User: The target is DNA polymerase III subunit theta from Enterobacterales, or possibly one domain of it, and the binder is a 92-residue minibinder.

Target sequence: MPHNLAARSREERDRINVDLAASGVAYKERMNMPVIPHEVEMQQPESQREYFRERLQHYRNASLQFPRGTDPVYFKEEGK

Starting binder sequence: DDELEEIIDKLAKNFGVENLKEANIFLKKAKKIIKKFIKKDKKDEEKIAKAFIDLAEEIAKKNGIKPGSPKAILFLFLAIFLTDIIYRFFFQ

Modelled complex:
């Protein structure tokens, strides 16, 4: 049977929203769009701010790894 | 109501792609993939990630989206977010 997110704790649901905020910040940074990461962090519940910082770093790092060999969605630029 | 659909809607709004046909196709197909993994109780994060990355690559190729372009990067963010959320919140 399909899992239902409504059965999750409030804290788990709040973490999904923090992940959305963190991924949005990383995306805007990658696209040179205006964003103030500290302002977004302060909008998160105080108990979730360390999680936000960890997820933000995660999405930043993932975006730098997009042309990497472990998960290539791209053509090989080097022609090897 | 299906919370997965709410998450997908929030994701589309978060990245501003409600009216981008390629992103809507990706998200619609990704939802079907997620439901298949949940129904079959597949707990392999690597297979989940590969399915989303393969889907992103398929859609990019069909639509002439260059690697490293804004749309290609957008699809990779969608894929990573879905992989992390689905694995962490549906299977752990």
């Amino acid at each position: 049977m399909p899992h239902n997110l409504a059965a999750r704790s409030r804290e788990e649901r709040d973490r999904i929203n923090v992940d959305l905020a963190a991924s949005g910040v990383a995306y805007k940074e990658r696209m040179n769009m205006p964003v103030i990461p500290h302002e977004v962090e302060m909008q998160q519940p105080e108990s979730q701010r360390e999680y936000f910082r960890e997820r933000l770093q995660h999405y930043r790092n993932a975006s730098l790894q997009f042309p990497r060999g472990t998960d290539p969605v791209y053509f090989k630029e080097e022609g090897k | 109501d299906d919370e997965l659909e709410e998450i997908i809607d929030k994701l589309a709004k978060n990245f501003g792609v409600e009216n981008l046909k390629e992103a809507n196709i990706f998200l619609k197909k990704a939802k079907k993939i997620i439901k298949k993994f949940i129904k079959k109780d597949k707990k392999d994060e690597e297979k989940i990630a590969k399915a989303f990355i393969d889907l992103a690559e398929e859609i990019a190729k069909k639509n002439g989206i260059k690697p490293g372009s804004p749309k290609a990067i957008l699809f990779l963010f969608l894929a990573i977010f879905l992989t992390d959320i689905i694995y962490r919140f549906f299977f752990q």

Every structure here is a computed model, and each design is judged by how well its modelled interface scores, not by measurement.

The first design changes A to M at position 56 and F to R at position 81 of the binder. How does it compare with the parent sequence?

Advisor: It is predicted to diminish binding strongly, so the parent sequence stays. In the parent, the binder's F81, on helix 4, lies against D19 and L20 of the target, while A56, on helix 3, has no steady contact. The model finds no reliable placement for either new side chain. A likely factor is that R81 puts a long, charged chain where an aromatic ring had met L20, but the two changes aren't separated.

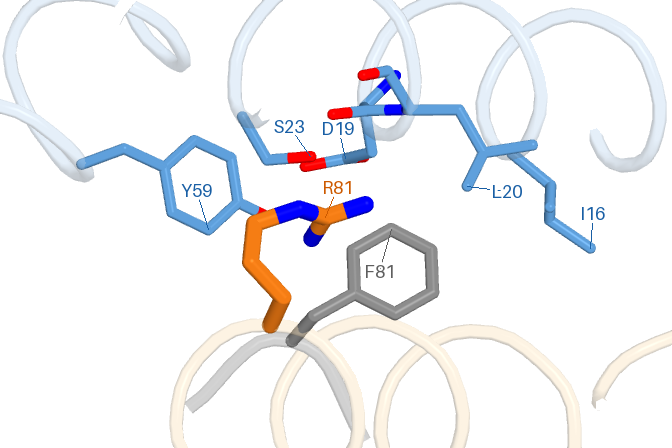
Close-up of the binder's F to R change at position 81, laid onto the earlier design's pose, with the old side chain gray, the new one orange and target residues such as D19, L20 and S23 blue. Here and below, any dashes link polar atoms that lie close in one sampled model; the discussion ignores those that don't recur across predictions.

User: From the same parent sequence, take four changes on helix 4: L to F at position 76, F to M at position 81, D to K at position 84 and I to K at position 85.

Advisor: By the model, this design is much less likely to bind, and it is dropped. The parent's L76 touches the target's F66, F81 covers D19 and L20, and I85 rests on D19. D84 forms a salt bridge with the target's R55 and a hydrogen bond with its H58. None of the replacements is placed with confidence. One probable cost is charge: K84 would set a positive group near R55, where a negative one had been.

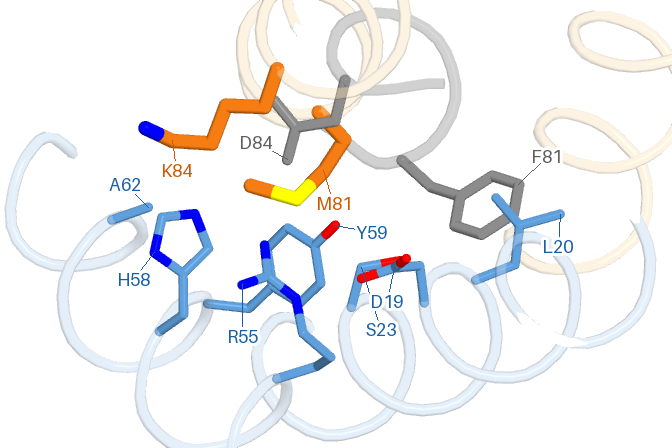
Close-up of the binder's F to M change at position 81 and D to K change at position 84, near target residues D19, L20, R55 and H58.

User: Now P to E at position 67, L to H at position 74, F to I at position 77 and F to M at position 81.

Advisor: The combination is computed to be highly unfavorable, and the parent sequence is kept. P67 is in a loop without steady target contact. On helix 4, L74 packs against the target's Y27, and F77 reaches A26, Y27, R30, S63 and F66. The new side chains have no dependable modelled position. Losing the broad aromatic ring of F77 may matter, since isoleucine is smaller, though four changes arrived together.

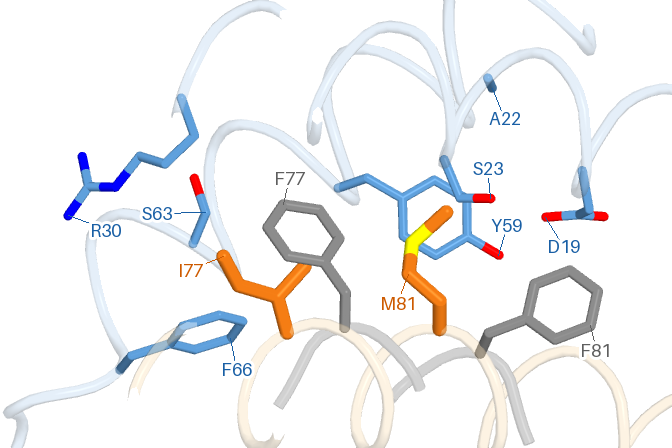
Close-up of the binder's F to I change at position 77 and F to M change at position 81, laid onto the earlier design's pose, near target residues D19, R30, S63 and F66.

User: What about the end of helix 4, with R to F at position 88 and F to W at position 89?

Advisor: Predicted binding is about the same, so nothing is carried forward. The binder's R88 hydrogen-bonds to the target's Y51 but sits close to the like-charged R55; F88 gives up both and only grazes R15. W89 keeps its backbone hydrogen bond to the target's R8 and its packing on R8, E12 and I16, and adds R15. Perhaps the larger aromatic surface of W89 offsets the lost polar contact.

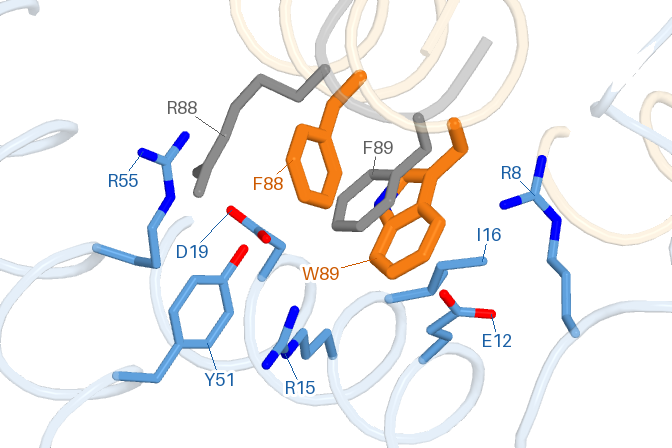
Close-up of the binder's R to F change at position 88 and F to W change at position 89, near target residues R8, E12, R15 and Y51.

User: Next, I to L at position 48 and F to T at position 81.

Advisor: This pair is predicted to boost binding by a large margin, and it becomes the new parent sequence. Position 48, on helix 3, has no steady target contact before or after. At position 81, the phenylalanine's packing on D19 and L20 gives way to a threonine that packs on the target's S23 and hydrogen-bonds to it. The binder's I85 also gains contact with I16 and L20. A small, polar side chain plausibly suits S23, and leaves more room than a ring, although I48L can't be ruled out as a contributor.

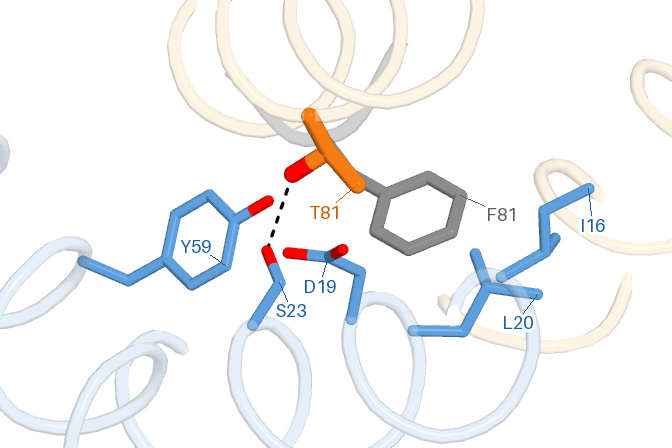
Close-up of the binder's F to T change at position 81, near target residues I16, D19, L20 and S23.

User: Starting from that new parent, with L48 and T81, try K to N at position 10, S to G at position 69, A to V at position 72 and I to T at position 73.

Advisor: The model makes this design far more likely to bind, and all four changes join the parent sequence. On helix 1, N10 keeps the hydrogen bond to the target's N17 but loses K10's packing on L20. On helix 4, T73 still packs on M31 and F66, gives up R30, and gains a hydrogen bond to Y74. G69, in the loop, brushes Y74, and V72 has no steady contact. Nearby, the unchanged N14 trades its hydrogen bond to the backbone of L20 for one from its own backbone to K28. The hydroxyl of T73 probably helps, as isoleucine has no such polar group, but the gain belongs to the set.

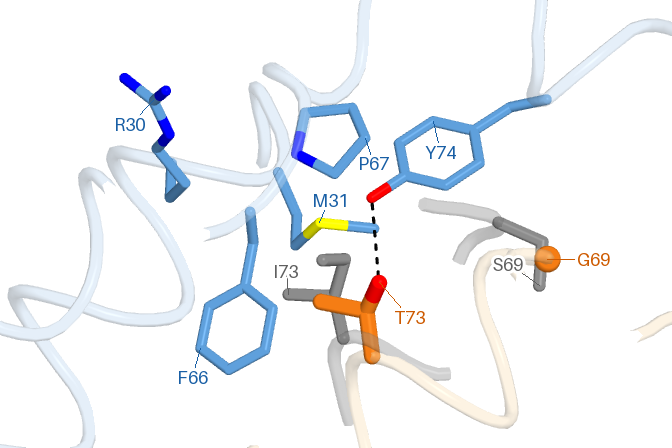
Close-up of the binder's I to T change at position 73 and S to G change at position 69, near target residues R30, M31, F66 and Y74.

User: With those in place, how about P to V at position 70 and L to I at position 74?

Advisor: The model sees no real difference, and the parent sequence stands. P70, at the start of helix 4, packs on the target's Y74; V70 does too and adds M31. I74 keeps the contact that L74 makes with Y27. These are swaps between nonpolar side chains of modest size, which may be why little changes.

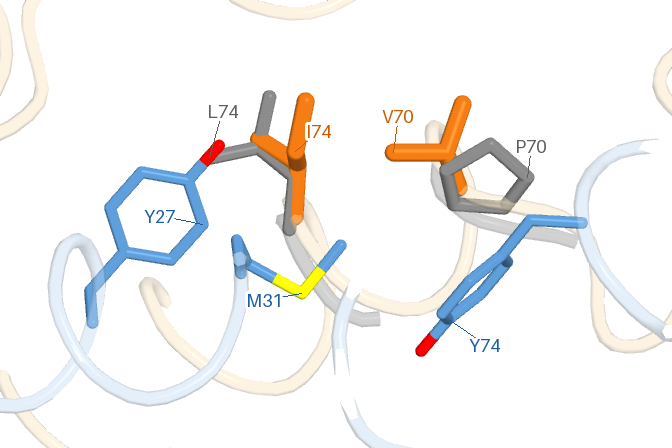
Close-up of the binder's P to V change at position 70 and L to I change at position 74, near target residues Y27, M31 and Y74.

User: And E to T at position 3, N to W at position 14, F to N at position 77 and R to Q at position 88?

Advisor: That design is predicted to bind far more weakly, so it is set aside. T3 loses the salt bridge that E3 makes with the target's R8. W14 still packs on L20 and A21, but the backbone hydrogen bond to K28 is gone. N77 keeps only Y27 out of A26, Y27, S63 and F66. Q88 holds the hydrogen bond to Y51 and loses R88's salt bridge with D19. The likely problem is the combined loss of charge pairing and nonpolar contact; no single change can be blamed.

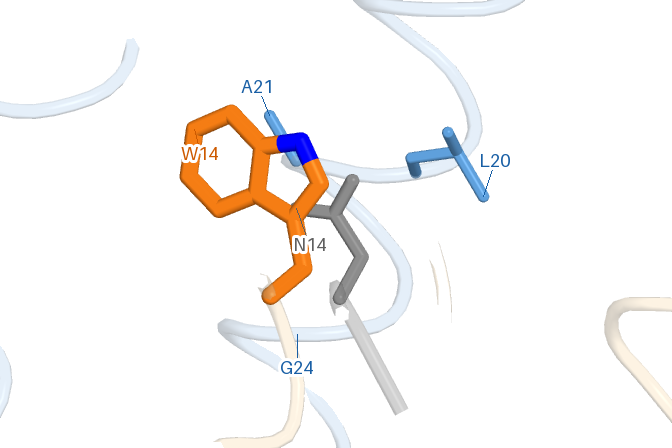
Close-up of the binder's N to W change at position 14, near target residues L20, A21 and G24.

User: Three changes on helix 1, then, and one on helix 4: I to V at position 7, N to Q at position 14, F to W at position 15, and L to I at position 74.

Advisor: Together they are computed to be strongly unfavorable, and the parent sequence remains. V7 keeps the target's I16 but loses L20, as might be expected of a shorter side chain. Q14 retains all of N14's contacts. W15 stays against S23, G24 and Y27 and adds a hydrogen bond to S23, while the binder's T81 loses its own bond to that residue. I74 still meets Y27. These modest shifts don't fully explain so large a drop.

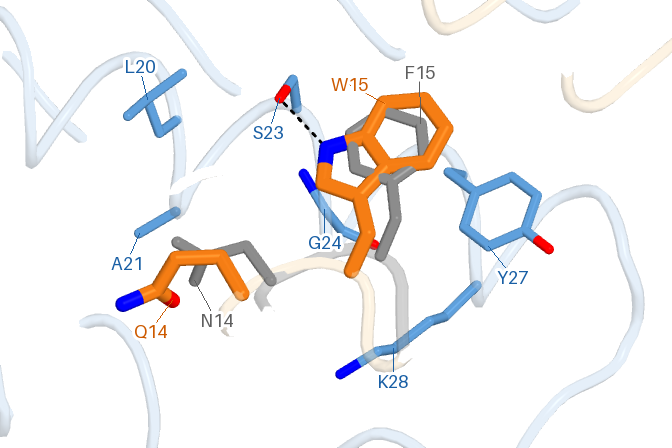
Close-up of the binder's F to W change at position 15 and N to Q change at position 14, near target residues L20, S23, Y27 and K28.

User: What do L to F at position 76, I to Y at position 85, R to F at position 88 and F to P at position 90 do?

Advisor: Binding is plainly diminished, according to the prediction, and the changes are not kept. F76 still packs on the target's F66. Y85 leaves D19 for I16, F88 swaps a salt bridge with D19 and a hydrogen bond to Y51 for packing on R55, and P90 only skims R8, where F90 had packed. The loss of R88's positive charge beside D19 is a reasonable suspect, but the four changes are not isolated.

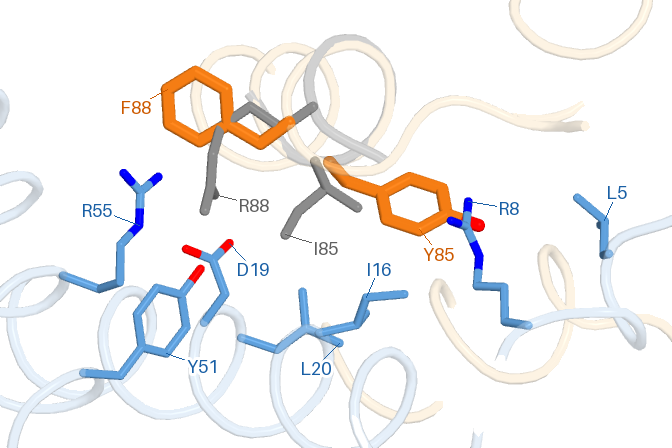
Close-up of the binder's R to F change at position 88 and I to Y change at position 85, near target residues I16, D19, Y51 and R55.

User: Suppose N becomes I at position 14, F becomes L at position 15, F becomes Q at position 77 and T becomes S at position 81.

Advisor: The model rates this much less likely to bind, and the parent sequence is retained. It can't place any of the four new side chains reliably. At stake are N14's contacts with L20, A21 and K28, F15's packing on S23, G24 and Y27, F77's nonpolar patch around Y27 and F66, and T81's hydrogen bond to S23. Two aromatic rings disappear at once, which probably hurts. S81 keeps a hydroxyl, so its own effect is unclear.

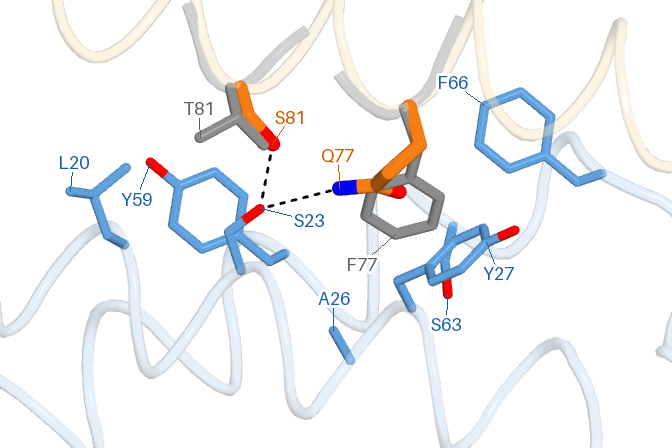
Close-up of the binder's F to Q change at position 77 and T to S change at position 81, near target residues S23, Y27, S63 and F66.

User: Try G to S at position 69, P to F at position 70, I to V at position 85 and R to K at position 88.

Advisor: There is no clear change in predicted binding, so the parent sequence carries on. S69 touches the target's Y74 as lightly as G69 did, F70 packs on Y74 and adds M31, and V85 stays on D19. K88 loses the salt bridge with D19 and the hydrogen bond to Y51, yet remains near R55. The binder's D84 moves out of D19's reach and bonds to H58 instead of Y59. Relief of that negative-negative contact may help balance the losses.

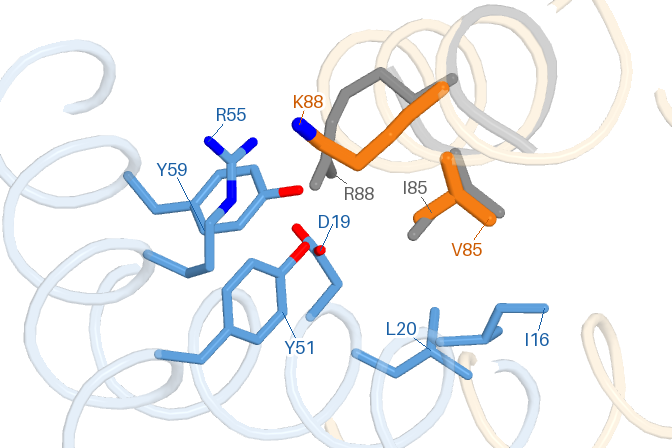
Close-up of the binder's R to K change at position 88 and I to V change at position 85, near target residues D19, Y51, R55 and Y59.

User: And A to S at position 49, P to F at position 70, D to E at position 84 and R to K at position 88?

Advisor: Again the prediction is roughly level with the parent sequence, which is kept. Position 49, on helix 3, makes no steady contact either way, and F70 again adds M31 to Y74. E84 keeps the salt bridge with the target's R55, exchanges the hydrogen bond to Y59 for one to H58, and is no longer close to D19. K88 preserves the salt bridge with D19 and the bond to Y51. Both charged positions keep their sign, which fits the small effect.

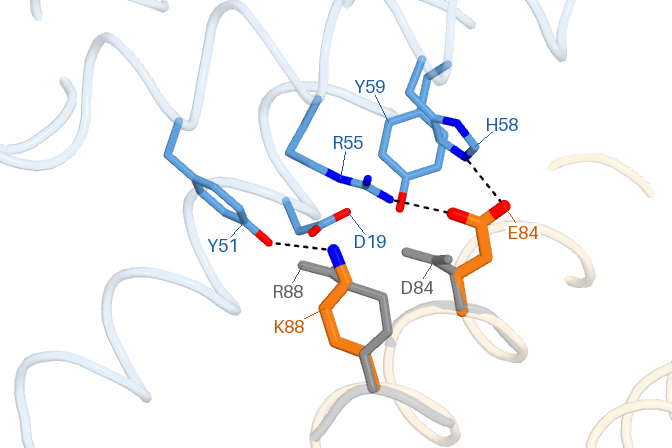
Close-up of the binder's D to E change at position 84 and R to K change at position 88, near target residues D19, Y51, R55 and H58.

User: Now two prolines on helix 4: L to P at position 74 and F to P at position 90.

Advisor: This design is predicted to diminish binding severely, and it goes no further. P74 still touches the target's Y27, but P90 loses R8 and makes only slight contact with E12. The neighboring F89 also loses its backbone hydrogen bond to R8, and T73 its packing on M31. Proline tends to disturb a helix when placed within it, a likely reason here, though the two sites were changed together.

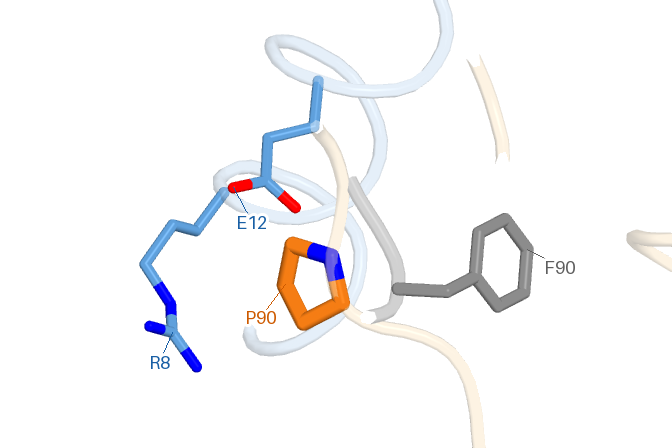
Close-up of the binder's F to P change at position 90, near target residues R8 and E12.

User: What follows from T to V at position 73 with I to F at position 85?

Advisor: A large loss of binding is expected by the model, and the parent sequence stays. V73 packs on M31, F66 and Y74 of the target, but it can't make T73's hydrogen bond to Y74. F85 moves from D19 to I16, and the binder's I7 loses L20. The missing hydroxyl at position 73 may matter, since valine is otherwise close in size, but F85 could share the cost.

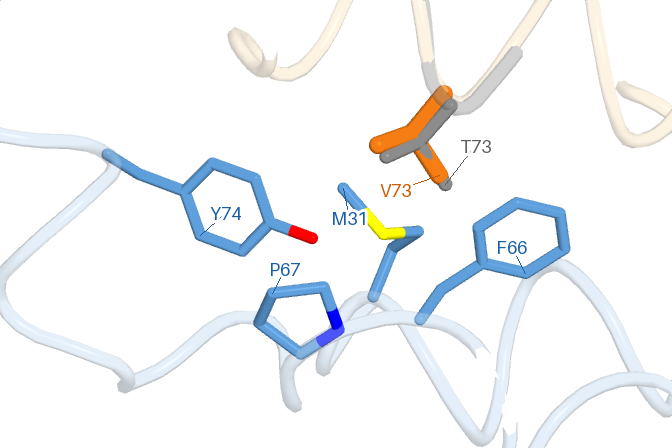
Close-up of the binder's T to V change at position 73, near target residues M31, F66 and Y74.

User: Consider F to Y at position 15, T to D at position 73, I to K at position 80 and I to K at position 85.

Advisor: These changes are computed to be very unfavorable together, and none is adopted. Y15 keeps F15's packing and adds a hydrogen bond to the target's S23. D73, however, just brushes F66 and loses M31 and Y74, and K80 abandons F66 altogether. K85 gains a salt bridge with D19 but also sits near the like-charged R55. The whole pose shifts, and the binder's E3 loses its salt bridge with R8. Charged groups facing nonpolar F66 are a probable cause.

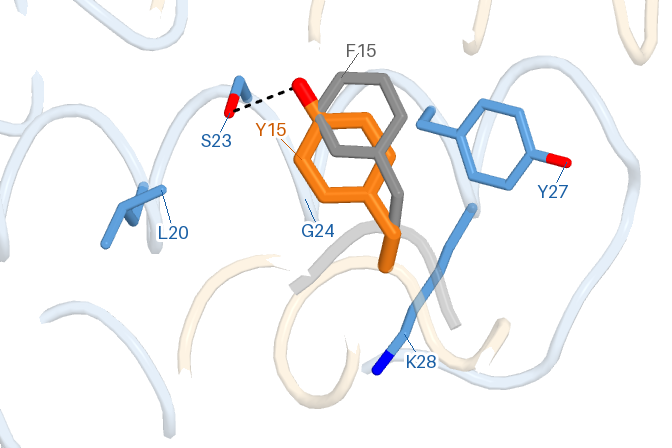
Close-up of the binder's F to Y change at position 15, near target residues L20, S23, G24 and Y27.

User: How about I to A at position 7, F to Y at position 15, L to F at position 74 and D to E at position 84?

Advisor: By the model, binding becomes far less likely, so the parent sequence is unchanged. A7 has only faint contact with the target's I16 and L20, where I7 packed well. Y15 adds a hydrogen bond to S23, F74 stays on Y27, and E84 keeps its salt bridge with R55 while bonding to H58. The small size of alanine may account for part of the loss, but the contacts don't explain all of it.

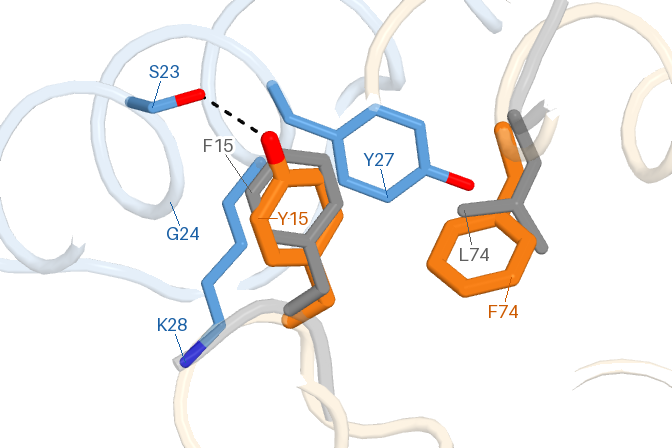
Close-up of the binder's F to Y change at position 15 and L to F change at position 74, near target residues S23, G24, Y27 and K28.

User: And F to Y at position 77 with I to V at position 85?

Advisor: The pair is predicted to weaken binding clearly, and it is not carried forward. Y77 keeps A26, Y27 and F66 of the target but trades S63 for R30. Nearby, T73 loses F66 and its hydrogen bond to Y74, and P70 loses Y74. V85 remains on D19. The added hydroxyl of Y77 may fit poorly in this mostly nonpolar patch; V85 also appeared in a design that scored level, yet neither change was tested alone.

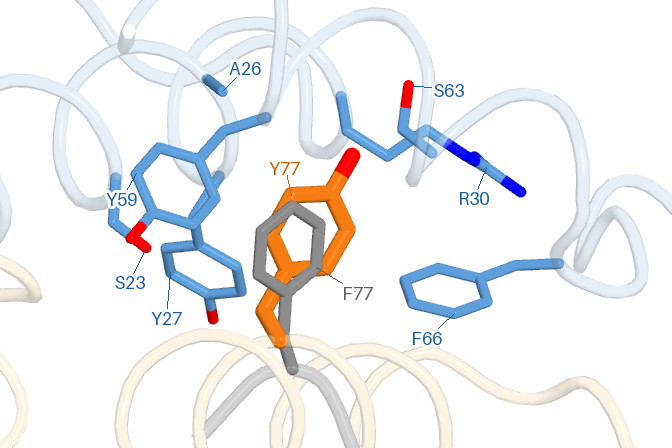
Close-up of the binder's F to Y change at position 77, near target residues Y27, R30, S63 and F66.

User: Which design is best overall, and what does this target want from a binder?

Advisor: The best is the parent sequence as it now stands: the start plus K to N at position 10, I to L at position 48, S to G at position 69, A to V at position 72, I to T at position 73 and F to T at position 81. It is predicted to bind far better than the start.

Final binder sequence: DDELEEIIDNLAKNFGVENLKEANIFLKKAKKIIKKFIKKDKKDEEKLAKAFIDLAEEIAKKNGIKPGGPKVTLFLFLAITLTDIIYRFFFQ

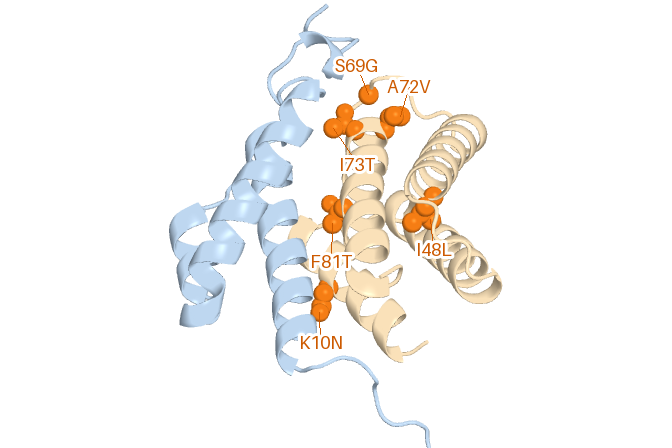
The whole final complex, with the target pale blue, the binder pale orange, and the side chains that differ from the start shown as orange spheres.

The predictions favor two binder helices working together. On helix 1, they favor nonpolar I7 against the target's I16 and L20, and F15 against S23, G24 and Y27. N10 and N14 add polar contacts with N17 and K28, and E3 pairs with R8. Replacements at positions 3, 7, 14 and 15 appeared only in losing groups, so their separate costs remain uncertain.

On helix 4, F77 looks best left as phenylalanine: isoleucine, asparagine, glutamine and tyrosine all came in losing designs. L76 and I80 meet F66, and lysine at position 80 loses that contact. Threonine is favored at position 73, where it reaches Y74, and at position 81, where it reaches S23.

Near the end of helix 4, the predictions favor a negative side chain at position 84, facing R55, and a positive one at position 88, near D19 and Y51. Glutamate and lysine, respectively, can serve there. Position 70 tolerates valine or phenylalanine, and position 74 tolerates isoleucine in one design.

What the predictions advise against is bulky R or M at position 81, a positive charge at position 84, charge facing F66, and proline at positions 74 or 90. Each of these was seen only alongside other changes, so they are cautions, not settled rules.